The target was a response regulator from Gammaproteobacteria.

Target sequence: MFAKRYYLEQLNKVENDLLIDRNSIKIAIIDDKEVPYLDSLRRSGYNVQHYKDIEDFDMLKAYSVIVCDIKGVGKSFGSKLEGAYIIKEARKLYPEKYIIAMSSAVYKISVAKVIGVADDKIIRDVDVDKVLDSIDTAVNTMRSNRLRWLRLRDNLLNTHNVDIYDVWKIEQAFIVAMINKDKTKLEKNKTINHANDLVKGLLINFISGIIF

Starting nanobody (VHH), numbered sequentially along the chain: QVQLQESGGGLVQPGGSLRLSCAASGFTFDRYSMSWVRQAPGEGREWVSYIKHVFDTTYYADSVKGRFTIARDNVKNTLYLLMDSLKSDDTAVYYCARSIPGFPGYGSLEALDVWGQGTQVTVSS

All structures and binding outcomes described here were computed rather than measured.

## Variant 1: F55G

Binder F55, in CDR2, lay against target Y107, A112, I115, G116 and K121. For the F55G variant, predicted binding deteriorated sharply, and the starting sequence remained the working design. The complex could not be modelled reliably. Removing the ring probably emptied a broad, largely nonpolar contact.

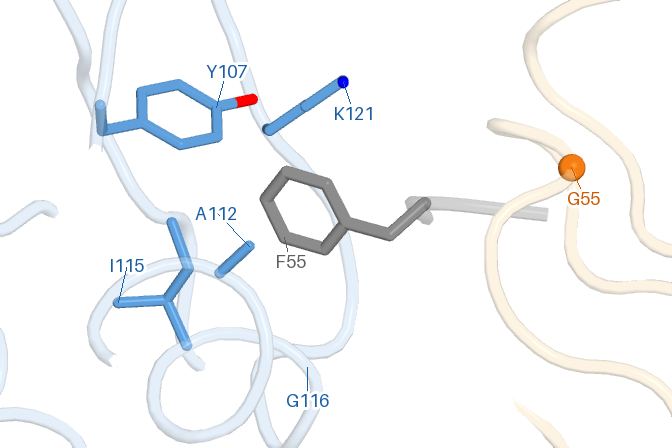
F55G laid onto the earlier pose beside target Y107, A112, I115, G116 and K121, with the old side chain gray, the new residue orange and target residues blue. Only one of the repeated predictions is pictured each time, with dashes for its possible hydrogen bonds; only those that persist from model to model count as bonds in the text.

## Variant 2: K52A

Binder K52, in CDR2, donated a hydrogen bond to the backbone of target G116. Introducing K52A greatly lowered predicted affinity, so lysine was retained. No dependable binding geometry emerged, plausibly because alanine has neither the reach nor the donor group to engage that carbonyl.

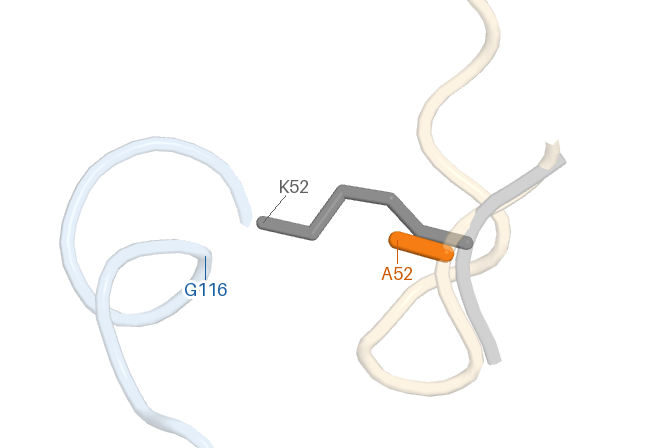
K52A beside target G116.

## Variant 3: F55L+P101L

Leucine replaced both binder F55, which covered the patch around target I115, and CDR3 residue P101, which touched target T137. Due to F55L+P101L, the modelled interaction was severely undermined, and neither substitution was kept. The binder's placement was uncertain. Leucine may have covered less of the patch, but the two effects could not be separated.

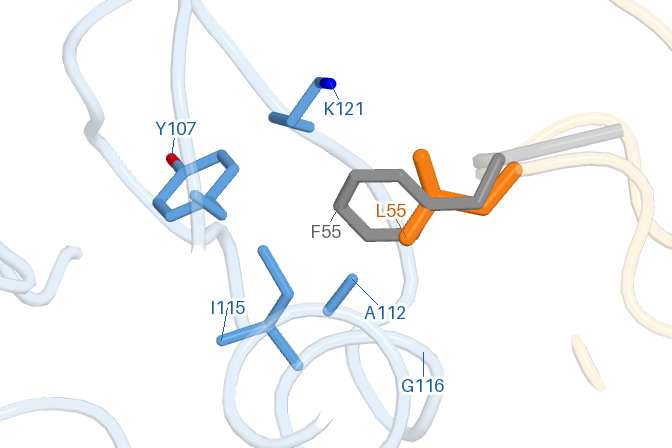
F55L with target Y107, A112, I115, G116 and K121.

## Variant 4: P104E

Binder P104, in CDR3, rested against the helical target residues L150, R151 and D154. P104E made for a much worse predicted binder and was dropped. Its contacts could not be assigned with confidence. A carboxylate may have been unfavorable near acidic D154, despite the neighboring arginine.

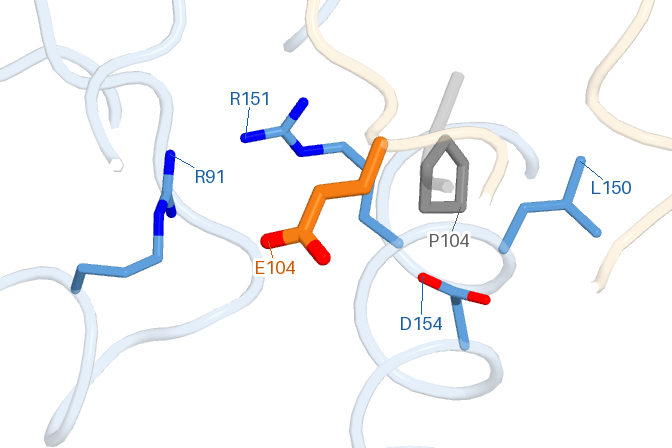
P104E with target R91, L150, R151 and D154.

## Variant 5: G102L

Binder G102, in CDR3, hydrogen-bonded through its backbone to target R151. The computed verdict on G102L was a strongly impaired binder, and glycine stayed.

Leucine touched target L147, L150 and R151, but the hydrogen bond disappeared and the binder shifted. Although CDR2 gained contacts with target A118 and D120, binder F55 left target Y107 and A112, and binder P101 left target T137. The loop probably depended on glycine's small size or flexibility.

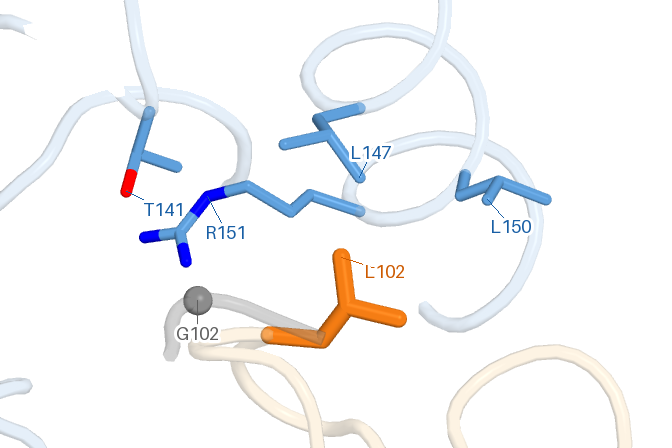
G102L with target T141, L147, L150 and R151.

## Variant 6: G102E

Glutamate replaced the same binder glycine, the backbone partner of target R151. Swapped into the working design, G102E severely impaired predicted binding and was discarded. No credible pose was obtained. Since both a nonpolar and an acidic side chain failed, the constraint probably lay in space or backbone shape.

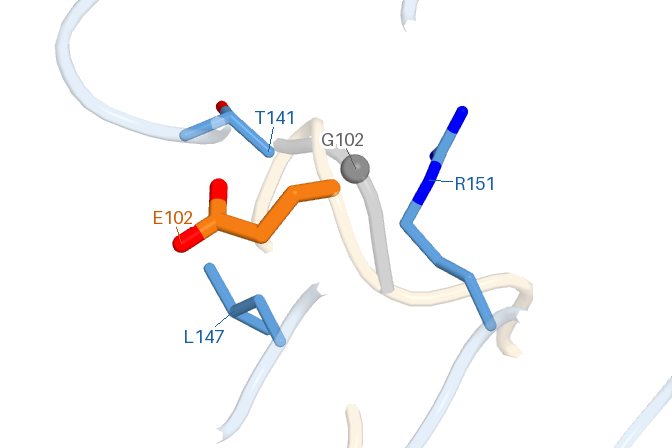
G102E laid onto the earlier pose with target T141, L147 and R151.

## Variant 7: K52I+F55L

This pair altered binder K52, bonded to the target G116 backbone, and binder F55, seated on the adjoining patch. For K52I+F55L, predicted binding deteriorated greatly, leaving the working design unchanged. The model did not settle on a reliable arrangement. Loss of the lysine's donor group, the aromatic ring or both could have been responsible.

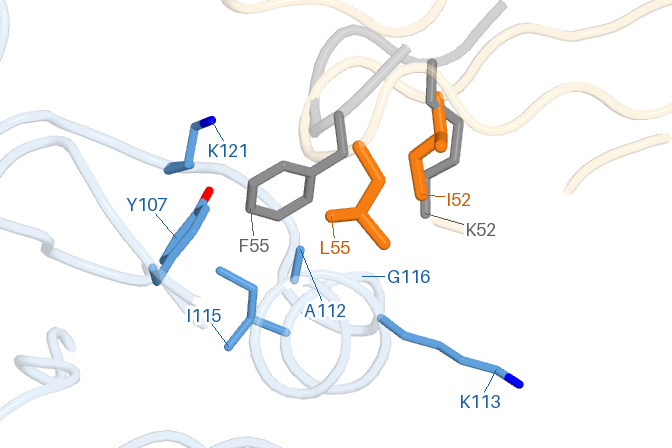
K52I+F55L with target Y107, A112, K113, I115, G116 and K121.

## Variant 8: P104Y

Tyrosine replaced binder P104, which contacted target L150, R151 and D154. Introducing P104Y kept predicted affinity about the same, and the substitution was not adopted.

Tyrosine touched only R151, and the binder moved. Binder K52 gained hydrogen bonds to the target V117 and A118 backbones, binder H53 exchanged its bond to target D119 for packing against D120, and binder F55 lost target Y107 and A112. These gains and losses may have cancelled.

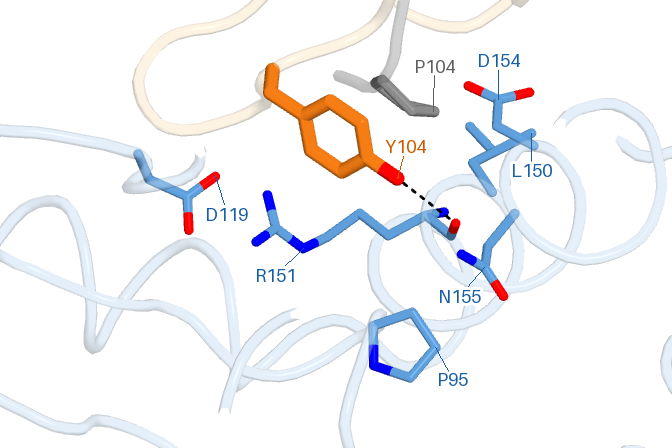
P104Y with target P95, D119, L150, R151, D154 and N155.

## Variant 9: F55Y+P104L

Binder F55, on the target I115 patch, received a hydroxyl, while binder P104, against target L150, R151 and D154, became leucine. Due to F55Y+P104L, the predicted interaction was heavily undermined, and both were rejected. No trustworthy structure resulted. Burying a hydroxyl or losing proline's rigidity might have been costly, but neither substitution was tested alone.

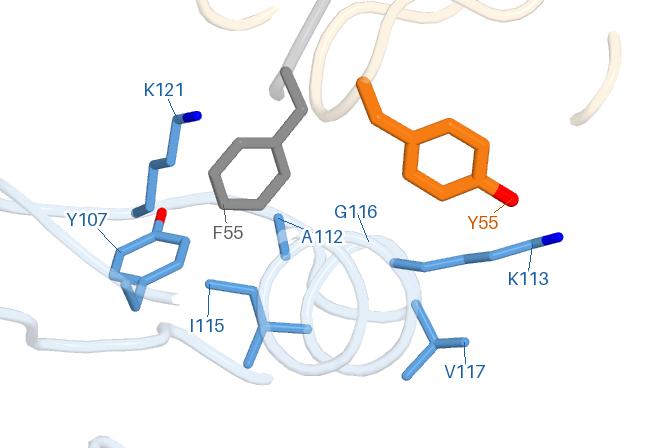
F55Y with target Y107, A112, K113, I115, G116, V117 and K121.

## Variant 10: P101R

Binder P101 lay against T137 on a target helix. P101R made for a better predicted binder and became the working design.

Arginine kept the T137 contact and added a salt bridge to target D133, the likely source of the gain. As the pose shifted, binder K52 bonded to the target A118 backbone, and binder F55 gained target A118 and D120 while leaving Y107. Binder R31 lost its salt bridge to target D120, and binder H53 its bond to target D119.

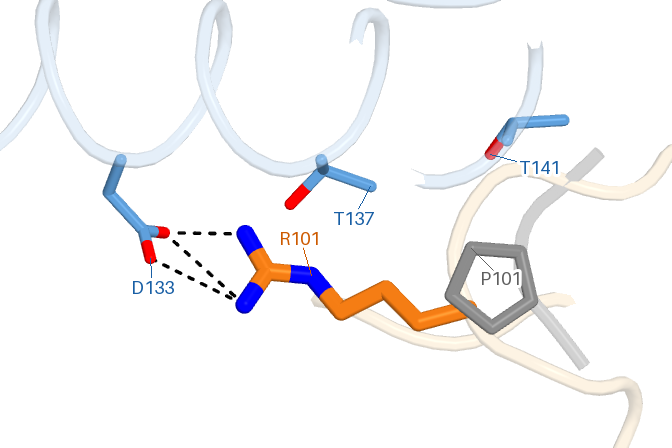
P101R with target D133, T137 and T141.

## Variant 11: S108Y

In the new working design, CDR3 residue S108 hydrogen-bonded to target R153 and D154. The computed verdict on S108Y was a greatly impaired binder, so serine remained.

Tyrosine bonded only to D154, and binder F103 lost target R151, although binder R101 and P104 gained contacts. The ring probably placed the hydroxyl too far out to serve both of serine's partners.

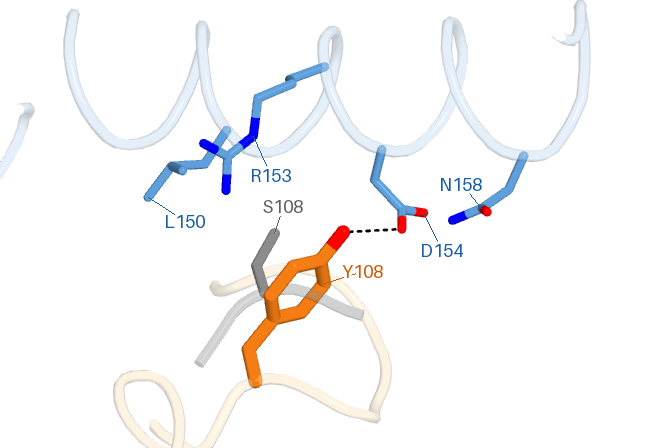
S108Y with target L150, R153, D154 and N158.

## Variant 12: T57V+R101K

Binder T57, in CDR2, hydrogen-bonded to the target G116 backbone, while binder R101 engaged target D133 and T137. Swapped into the working design, T57V+R101K boosted predicted binding, and both substitutions were carried forward.

Valine replaced the hydrogen bond with packing against G116, and lysine preserved arginine's contacts. Binder R31 regained its salt bridge to target D120, while binder P104 lost target R151. Either nonpolar packing or a better-fitting cation could have helped, and neither could be credited individually.

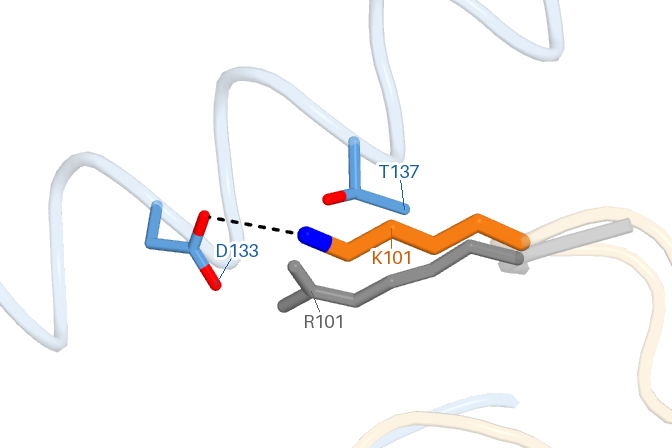
R101K with target D133 and T137.

## Variant 13: E110W

Binder E110, in CDR3, lay against target L150 and formed a salt bridge with target R153. For E110W, predicted binding deteriorated steeply, and glutamate was retained.

Tryptophan kept only the L150 contact. Binder K101 lost its salt bridge to target D133, binder V57 left target G116, and binder F103 traded target L150 for D154. Lost charge pairing and added bulk probably both contributed.

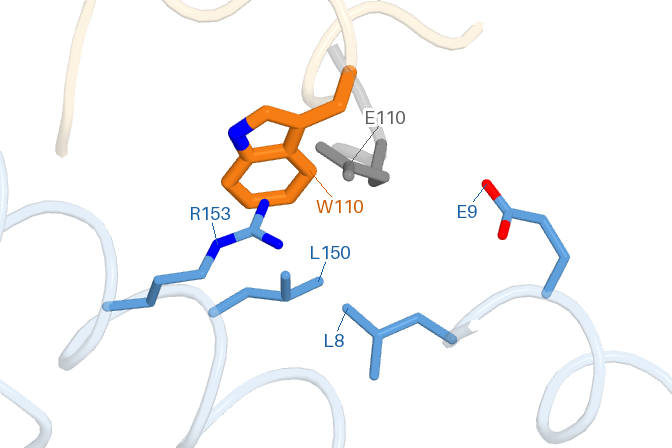
E110W with target L8, E9, L150 and R153.

## Variant 14: P104T

By this stage, binder P104 sat against D119 in a target loop. Introducing P104T raised predicted affinity, and the variant became the working design.

Threonine kept that packing and added a hydrogen bond to D119, which proline could not donate. Binder F103 gained target L147, and the backbones of binder Y106 and E110 bonded to target D154 and R146, respectively. A small hydroxyl-bearing residue apparently suited the aspartate and let CDR3 settle against the target.

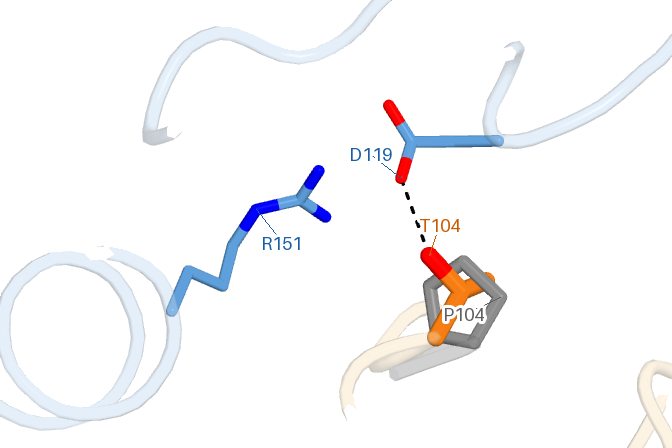
P104T with target D119 and R151.

## Variant 15: T104Y

Binder T104 both touched and hydrogen-bonded to target D119. T104Y made for a far worse predicted binder, so threonine stayed.

Tyrosine still touched D119 but formed no hydrogen bond to it, and binder Y106 lost its backbone bond to target D154. Tyrosine had earlier matched proline in a different background; here it probably cost more because it removed bonds that threonine supported.

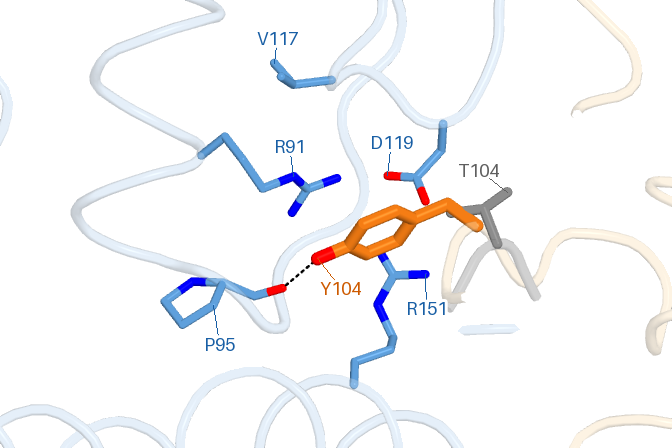
T104Y with target R91, P95, V117, D119 and R151.

## Variant 16: K52L

Binder K52 now donated hydrogen bonds to the backbones of target G116 and A118. The computed verdict on K52L was an impaired binder, and the substitution was not kept.

Leucine only grazed those residues, and a new hydrogen bond from binder T104 to target R151 did not compensate. As with alanine, the missing amino group was the likely cause.

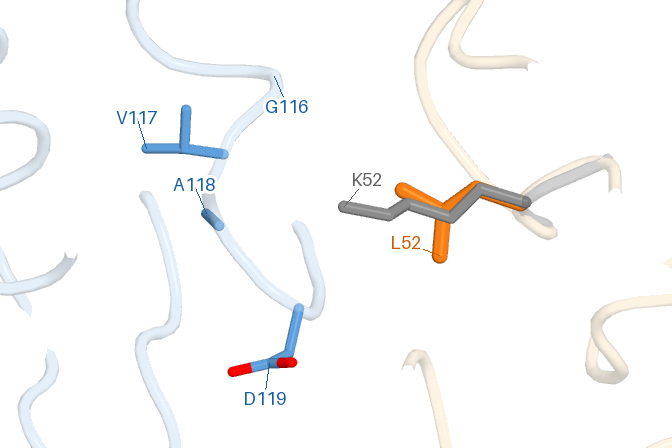
K52L with target G116, V117, A118 and D119.

## The best design and the target's preferences

The best design carried T57V+P101K+P104T and was predicted to bind far better than the start, with a confidently modelled interface.

Final sequence: QVQLQESGGGLVQPGGSLRLSCAASGFTFDRYSMSWVRQAPGEGREWVSYIKHVFDVTYYADSVKGRFTIARDNVKNTLYLLMDSLKSDDTAVYYCARSIKGFTGYGSLEALDVWGQGTQVTVSS

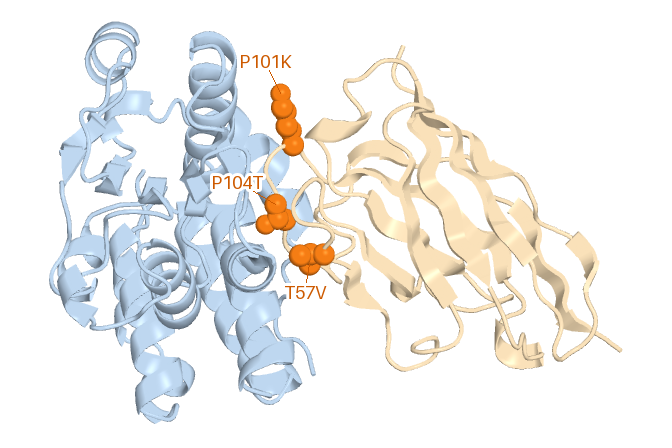
The final complex, with the target pale blue, the binder pale orange and the side chains changed by T57V+P101K+P104T as orange spheres.

In CDR2, the predictions favored a close fit to the target segment from I115 to K121. Binder K52 supplied a long donor for backbone carbonyls, F55 an aromatic surface, and V54 and V57 compact packing, although V57 was assessed only alongside R101K. Binder H53 bonded to target D120, and CDR1 residue R31 paired with target D133, but neither was varied.

In CDR3, they favored a cation at binder position 101 for target D133, glycine at 102, and a small hydrogen-bond donor at 104 for target D119. Serine at 108 suited target R153 and D154, and an acidic residue at 110 complemented R153. Binder I100 and F103, also unvaried, together covered target L147 and L150.

The predictions disfavored nonpolar replacements for binder K52, side chains at 102, glutamate at 104, and aromatic bulk in place of T104, S108 or E110. Every variant that altered F55 also fared poorly, though only glycine was tested alone. Overall, they favored preserving the nonpolar contacts while matching the target's charged groups with side chains of suitable charge, polarity and length.